The target was a DUF3562 domain-containing protein from Rhizobiaceae: MPLEIDMTSDSFDKMVRFLVDDQAVSNDDIRAAIDELDEDLLTARYRSAPVPFERFRLRKVLRAVALERGVGCQSSNSG

The starting binder was a nanobody, numbered here sequentially along its chain: QVQLQESGGGLVQPGGSLRLSCAASGRPLSVFAMGWFRQAPGKGREFVASISGGGGSTDYTDSVKGRFTISRDNAKNTMYLQMNNLKPEDTATYYCARGLTYSRSTALVDYDHWGQGTQVTVSS

This is the structural model for those sequences.
Amino acid sequence: MPLEIDMTSDSFDKMVRFLVDDQAVSNDDIRAAIDELDEDLLTARYRSAPVPFERFRLRKVLRAVALERGVGCQSSNSG
Amino acid sequence: QVQLQESGGGLVQPGGSLRLSCAASGRPLSVFAMGWFRQAPGKGREFVASISGGGGSTDYTDSVKGRFTISRDNAKNTMYLQMNNLKPEDTATYYCARGLTYSRSTALVDYDHWGQGTQVTVSS
């Protein structure tokens, strides 16, 4: 039995598409939000505090948005 | 860290208008849902309006529908509440809040960063 009702592929895709297409949400904003969510998760682990499920979901959505937009792509110097 | 700062409150006559602003410093707002809540003396903090991350959808408590408009300018890292046709029952301290996620919500528990509040007084 699924434990997550809101994690259908259609719901996830709509969330990702909404953010990918919003030109007022900059790539820098996406990076900063991911960094903040990573900090929140680390802080919650340190304090043994619960993290709202929606923070985990947002992090997954933002990482998918970043991938689709090519955010964080950096050339490697192959030596 | 993110800090939210409200402005634009004041004393206004019934039927008047005010525009509240909520500016963020330190962290961007654009990914996160935002909300306006209000608290009258002797009452709990109650939902007024919310807007999704990016700004694509909005919600309002029934008593302000048609009179208040929430909006955001993500490039300026600022959210707004345009309040028209103000009534004495709108008198309260108004708080802006940033949501835990991009999804708008009417519930206090879904917001984790709050401003200090700005007073709106509608006096007949």

The site combined helical faces and loops of the target, with acidic residues beside hydrophobic ones. In the binder's CDR1, R27 paired with target E39, S30 hydrogen-bonded to target D29, and V31 and F32 lay against target A33 and L58. In CDR3, R98 and D112 formed salt bridges with target E36 and R55, respectively, while L100, T101 and Y102 added packing. All structures and changes in binding described here were computed, and none was confirmed by measurement.

When R98→F, L100→N, Y102→F and D112→L were made together in the starting design, predicted binding was far worse. The variant could not be placed reliably on the target. Both CDR3 salt bridges had lost their charged binder partner, a plausible cost, although no single swap could be blamed.

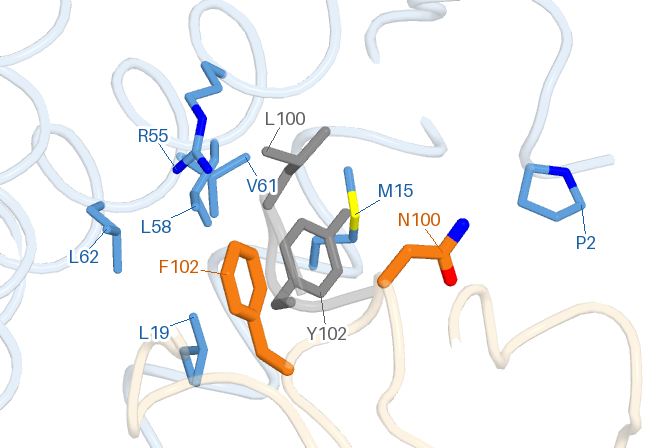
Y102→F and L100→N near target M15, L19, R55 and L58, with old side chains gray, new ones orange and target residues blue. Each close-up shows one of several predicted models, with close polar atoms joined by dashes; the text goes by what most predictions agree on, which may be fewer bonds.

Introducing V31→D, R98→F, L100→Q and Y102→M lowered predicted binding sharply and left no dependable model of the complex. Besides removing the arginine that paired with target E36, the set put a carboxylate where valine had met target A33, L58 and L62. Burying a charge among such residues is usually expensive.

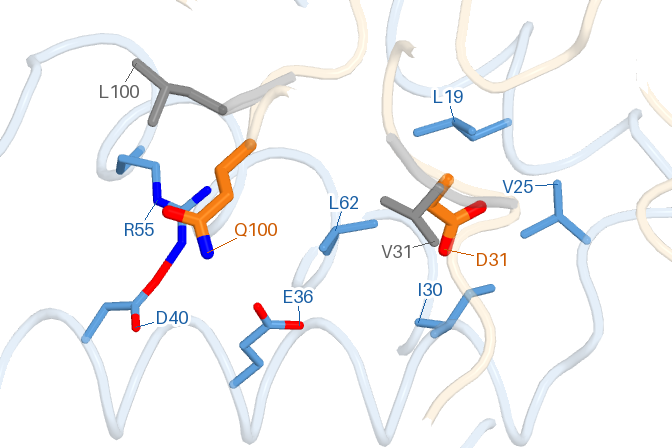
V31→D and L100→Q, laid onto the earlier design's pose, with target V25, E36, R55 and L62.

Checked in silico, F32→N alone looked like a large downgrade, with no well-defined binding geometry. The phenylalanine had covered target A33 and L58, and a small polar amide was probably a poor replacement on that nonpolar surface.

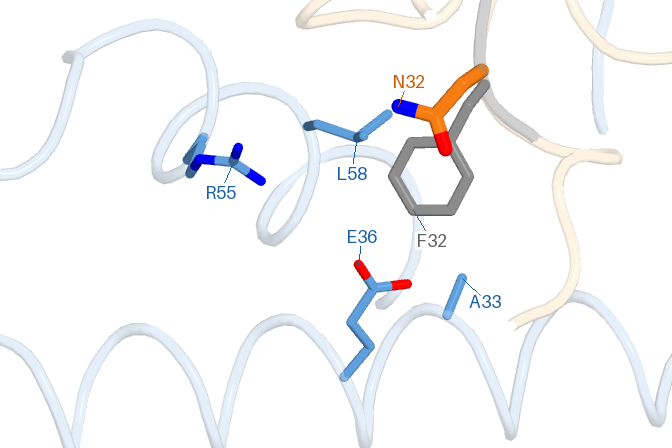
F32→N with target A33, E36, R55 and L58.

Introducing S30→R, R98→N, Y102→W and D112→L into the binder greatly reduced its predicted affinity. The docking was too uncertain to read new contacts. The set again removed both CDR3 salt bridges, and it enlarged the side chains facing target D29 and M15.

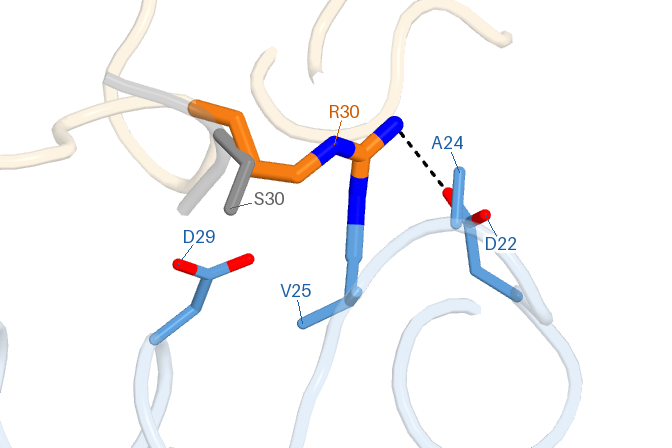
S30→R with target D22, A24, V25 and D29.

With R98→H as the only swap, the binder was expected to bind far worse, and it found no convincing position on the target. Histidine is shorter than arginine and mostly uncharged at neutral pH, so it probably could not sustain the salt bridge to target E36.

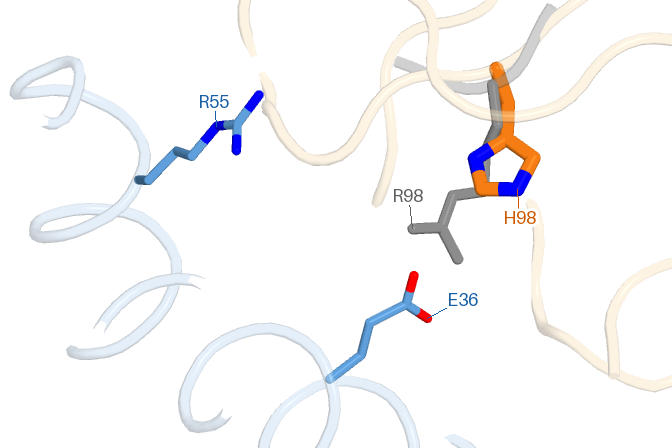
R98→H with target E36 and R55.

Introducing P28→T, L29→I, G55→S and T101→G raised predicted binding, and this variant became the working design. In CDR2, where glycine had made no steady contact, S55 formed hydrogen bonds to target D22, one involving backbone. Binder T28 lay on target A33, whereas proline had met target D29 and A32. Like the leucine before it, I29 made no lasting contact, and G101 only grazed target E54, on which threonine had rested. Binder F32 also gained target L37. The new bonds to D22 were an appealing explanation, but the four swaps were not separated.

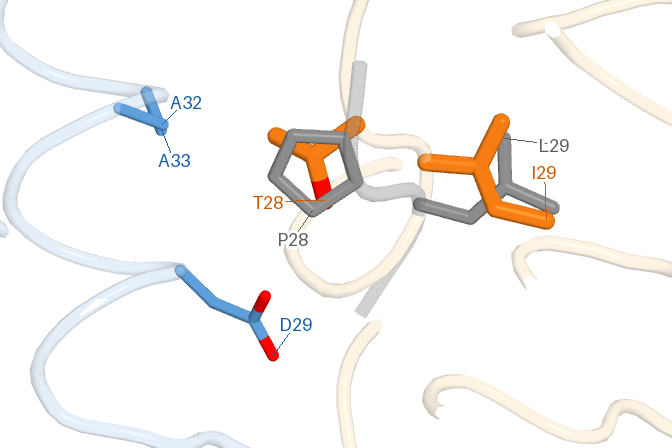
P28→T and L29→I with target D29, A32 and A33.

In silico, V31→F in this new working design looked like a large step down. Valine had touched target V25 and L62, and the ring added target L19, D29, I30, A33 and L58. However, the hydrogen bonds from binder S30 to target D29 and from framework N74 to the backbone of target A24 disappeared. The ring may have been too bulky, gaining neighbors while displacing the surrounding interface.

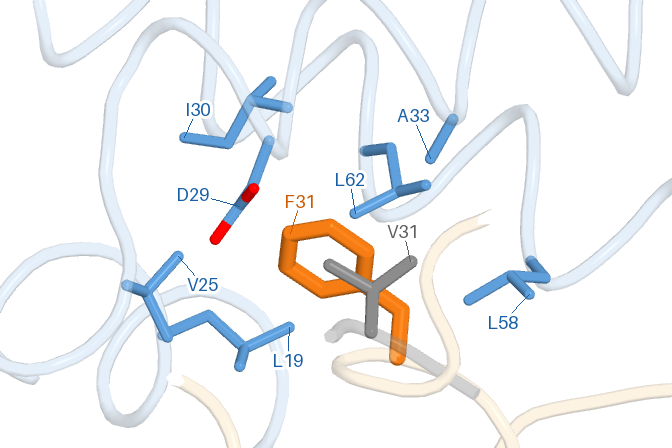
V31→F with target L19, V25, D29, I30, A33, L58 and L62.

Introducing S30→R, G53→Y, S55→G and R98→D into the binder cut its modelled affinity severely, and no trustworthy complex emerged. The set removed the serine bonded to target D22 and put a negative charge where arginine had paired with target E36. Either could have hurt, as could the added bulk at binder positions 30 and 53.

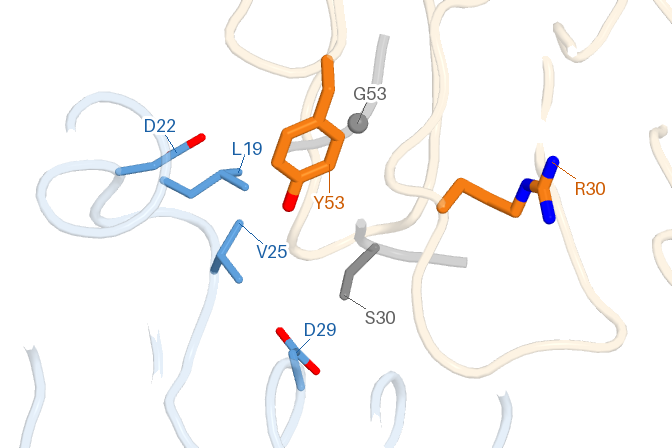
G53→Y and S30→R with target L19, D22, V25 and D29.

When F32→K was made, predicted binding was far worse. Phenylalanine had lain against target L37 and L58. Lysine kept only L58 and brought its positive charge close to target R55, while binder Y102 lost contact with target F18. Together with the asparagine variant, this suggested a need for a hydrophobic side chain here.

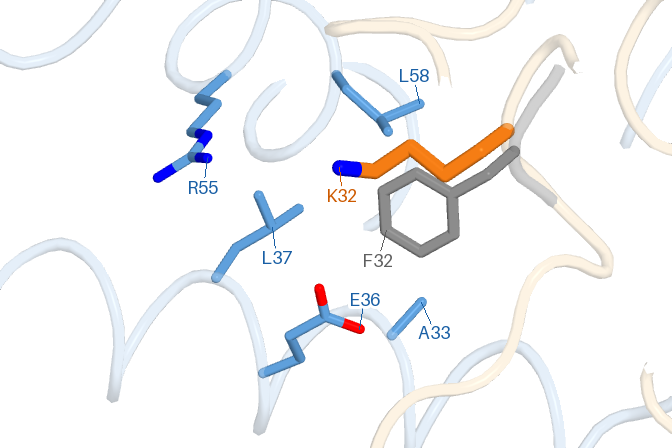
F32→K with target A33, E36, L37, R55 and L58.

Introducing S57→P raised computed binding, and the swap was carried into the working design. Neither residue at this CDR2 position made steady contact with the target, so contacts did not explain the gain. Proline restricts the backbone and may have steadied the loop bearing S55.

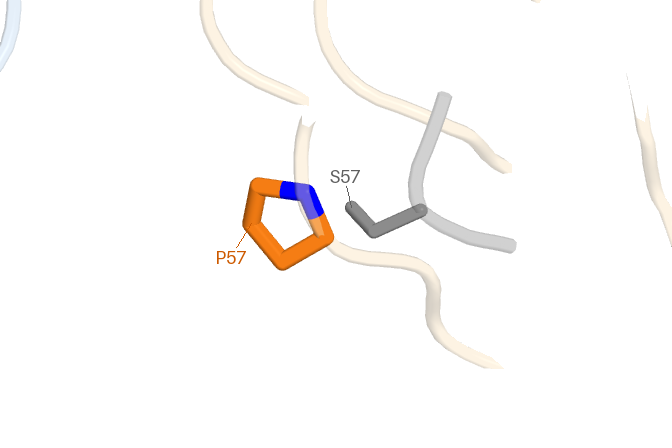
S57→P, with no target residue close enough to be drawn.

Checked in silico, R27→K, G101→T, Y102→F and D112→T looked like a wash, and they were not kept. Binder R27 had by now formed salt bridges with target E36, E39 and D40, of which lysine retained only the one to E39. T112 gave up the bridge to target R55, and T101 touched as lightly as glycine had. F102 held target M15 and L19 and added F18. Extra nonpolar contact may have offset the lost ion pairs, which were evidently dispensable in this combination.

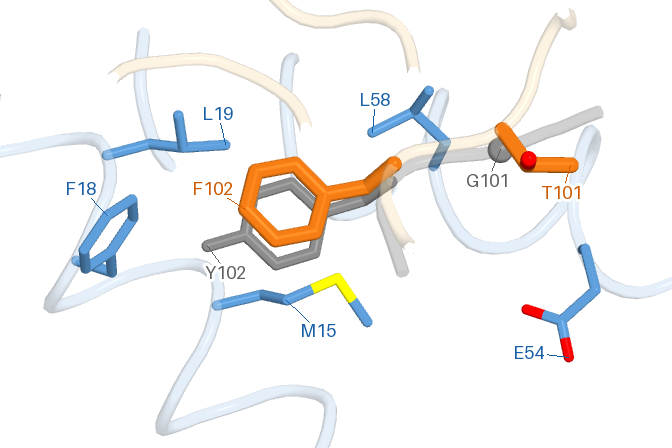
Y102→F and G101→T with target M15, F18, L19, E54 and L58.

Introducing S30→P into the binder lowered its predicted affinity. Proline still touched target D29 but could not donate a hydrogen bond. The rest of CDR1 also shifted, with R27 trading target E36 for D29 and V31 leaving target V25. A constrained backbone may have distorted the loop.

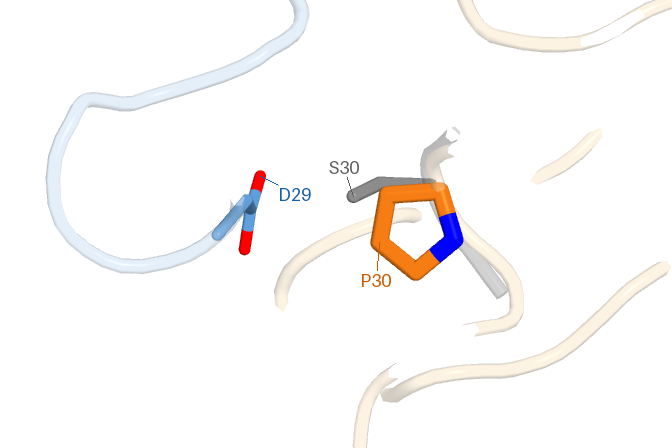
S30→P with target D29.

With G54→N, the binder was predicted to bind far worse. Glycine had skimmed target D22 and V25, and asparagine made similarly faint contact with target F18, L19 and D22. Binder S55 lost its hydrogen bonds to target D22, and N74 lost its bond to target A24. Glycine probably allowed a close approach or a backbone shape that asparagine could not match.

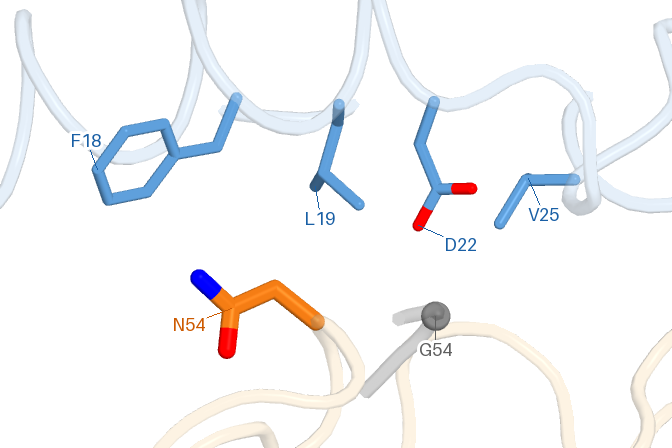
G54→N with target F18, L19, D22 and V25.

Introducing R98→Y weakened computed binding. Tyrosine only brushed target E36, where arginine had formed a salt bridge, and binder L100 lost target P52. As with histidine, the ion pair appeared to be worth more than any relief from placing arginine near the like-charged target R55.

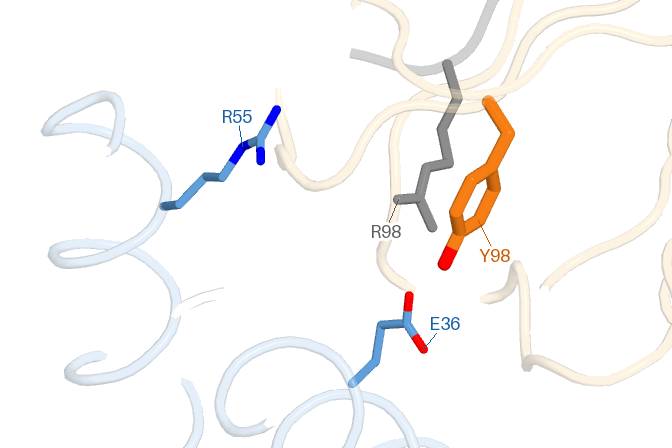
R98→Y with target E36 and R55.

Checked in silico, G56→M looked like a large downgrade. Both residues made only marginal contact with target F18, which left the loss unexplained. The CDR2 turn may have depended on the conformational freedom of glycine.

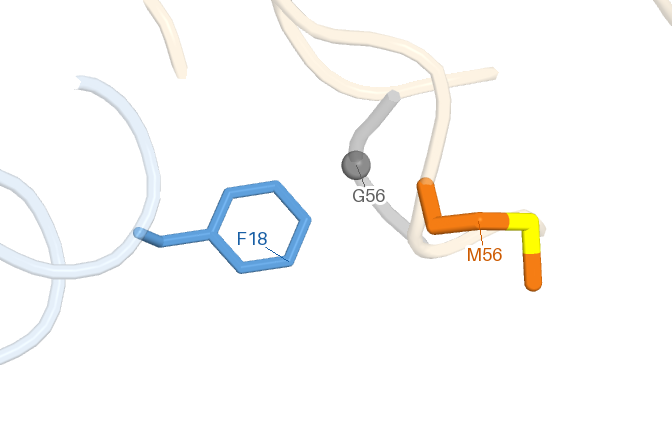
G56→M with target F18.

Introducing R27→K, S30→K, L100→F and D112→Y into the binder lowered its predicted affinity steeply. K30 gained a salt bridge to target D29, F100 left target P52 to spread over E36, L37, D40 and R55, and Y112 rested on target P52 and R55. Against this, binder positions 27 and 112 lost all their salt bridges, V31 left target V25, and N74 lost its hydrogen bond. Rings laid over a largely charged surface may have been poor compensation, though no swap was isolated.

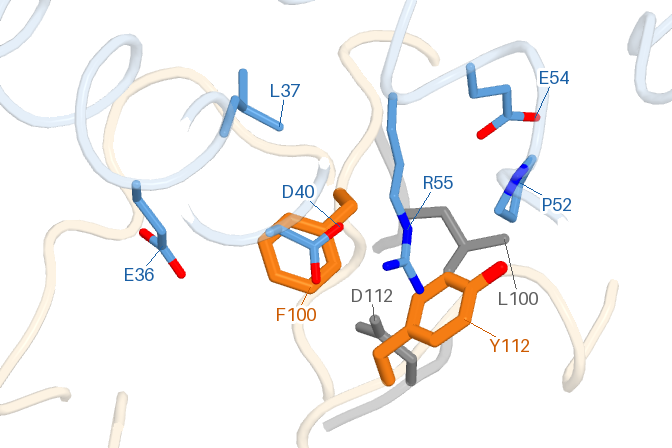
L100→F and D112→Y with target E36, L37, D40, P52, E54 and R55.

When S30→A was made, the binder was expected to bind about equally well, and the working design kept serine. Alanine stayed against target D29 without the hydrogen bond, and binder T28 picked up target A32. That bond therefore seemed to contribute little, which pointed to loop shape as the likelier problem with proline.

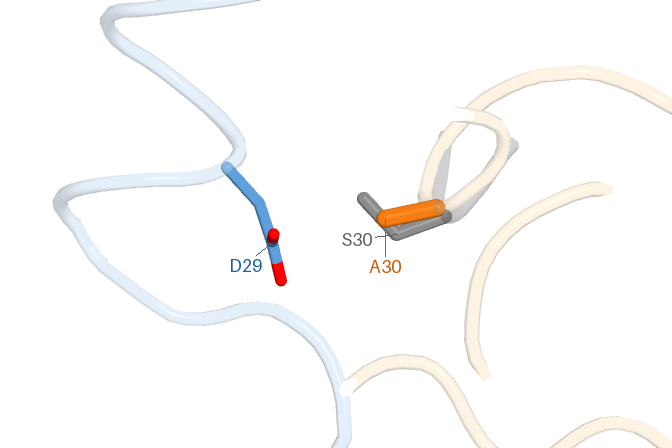
S30→A with target D29.

Introducing R27→H, V31→E, G101→W and Y102→F lowered predicted binding drastically, leaving no credible bound arrangement. The set removed the positive charge facing target E36, E39 and D40, put an acid where valine had met target V25 and L62, and replaced a glycine with the largest side chain. Their separate effects remained unknown.

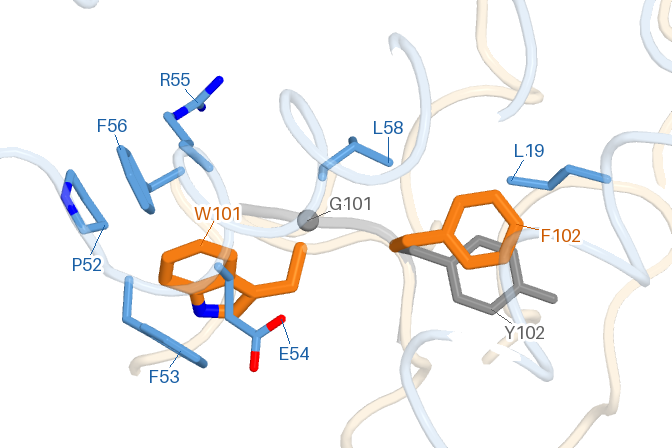
Y102→F and G101→W, laid onto the earlier design's pose, with target L19, P52, E54, R55 and L58.

The best design overall carried P28→T, L29→I, G55→S, S57→P and T101→G. It was predicted to bind far better than the starting nanobody, through a confidently modelled interface.

Its sequence was: QVQLQESGGGLVQPGGSLRLSCAASGRTISVFAMGWFRQAPGKGREFVASISGGSGPTDYTDSVKGRFTISRDNAKNTMYLQMNNLKPEDTATYYCARGLGYSRSTALVDYDHWGQGTQVTVSS

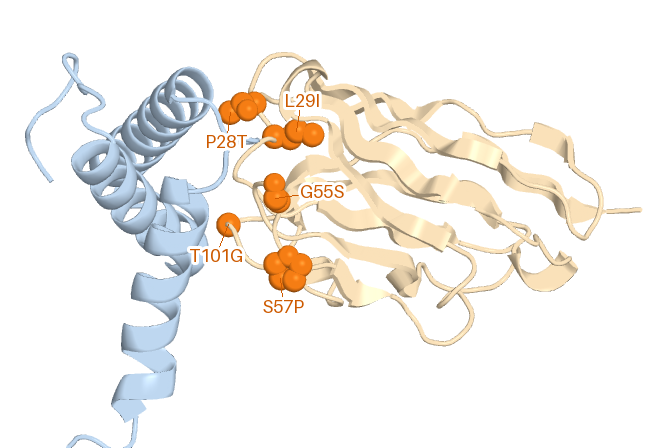
The whole final complex, with the target pale blue, the binder pale orange and the side chains that differ from the start as orange spheres.

Against this target, the predictions favored a hydrophobic center flanked by polar anchors. The center was binder V31, compact and nonpolar against target V25 and L62, and F32, aromatic against target L37 and L58. Binder R98 supplied a long, positively charged partner for target E36. In CDR2, the preferred arrangement was glycine at 54 and 56, serine at 55 facing target D22, and proline at 57. Binder position 30 accepted serine or alanine. Binder R27, Y102 and D112 complemented the target's acidic cluster, its M15 and L19, and its R55, respectively, but could be replaced together without a predicted loss. The predictions argued against polar or charged residues at binder position 32, a bulky ring at 31, proline at 30, removal of the charge at 98, and added side chains at 54 or 56. A larger contact area was not favored when it came at the expense of the surrounding interactions.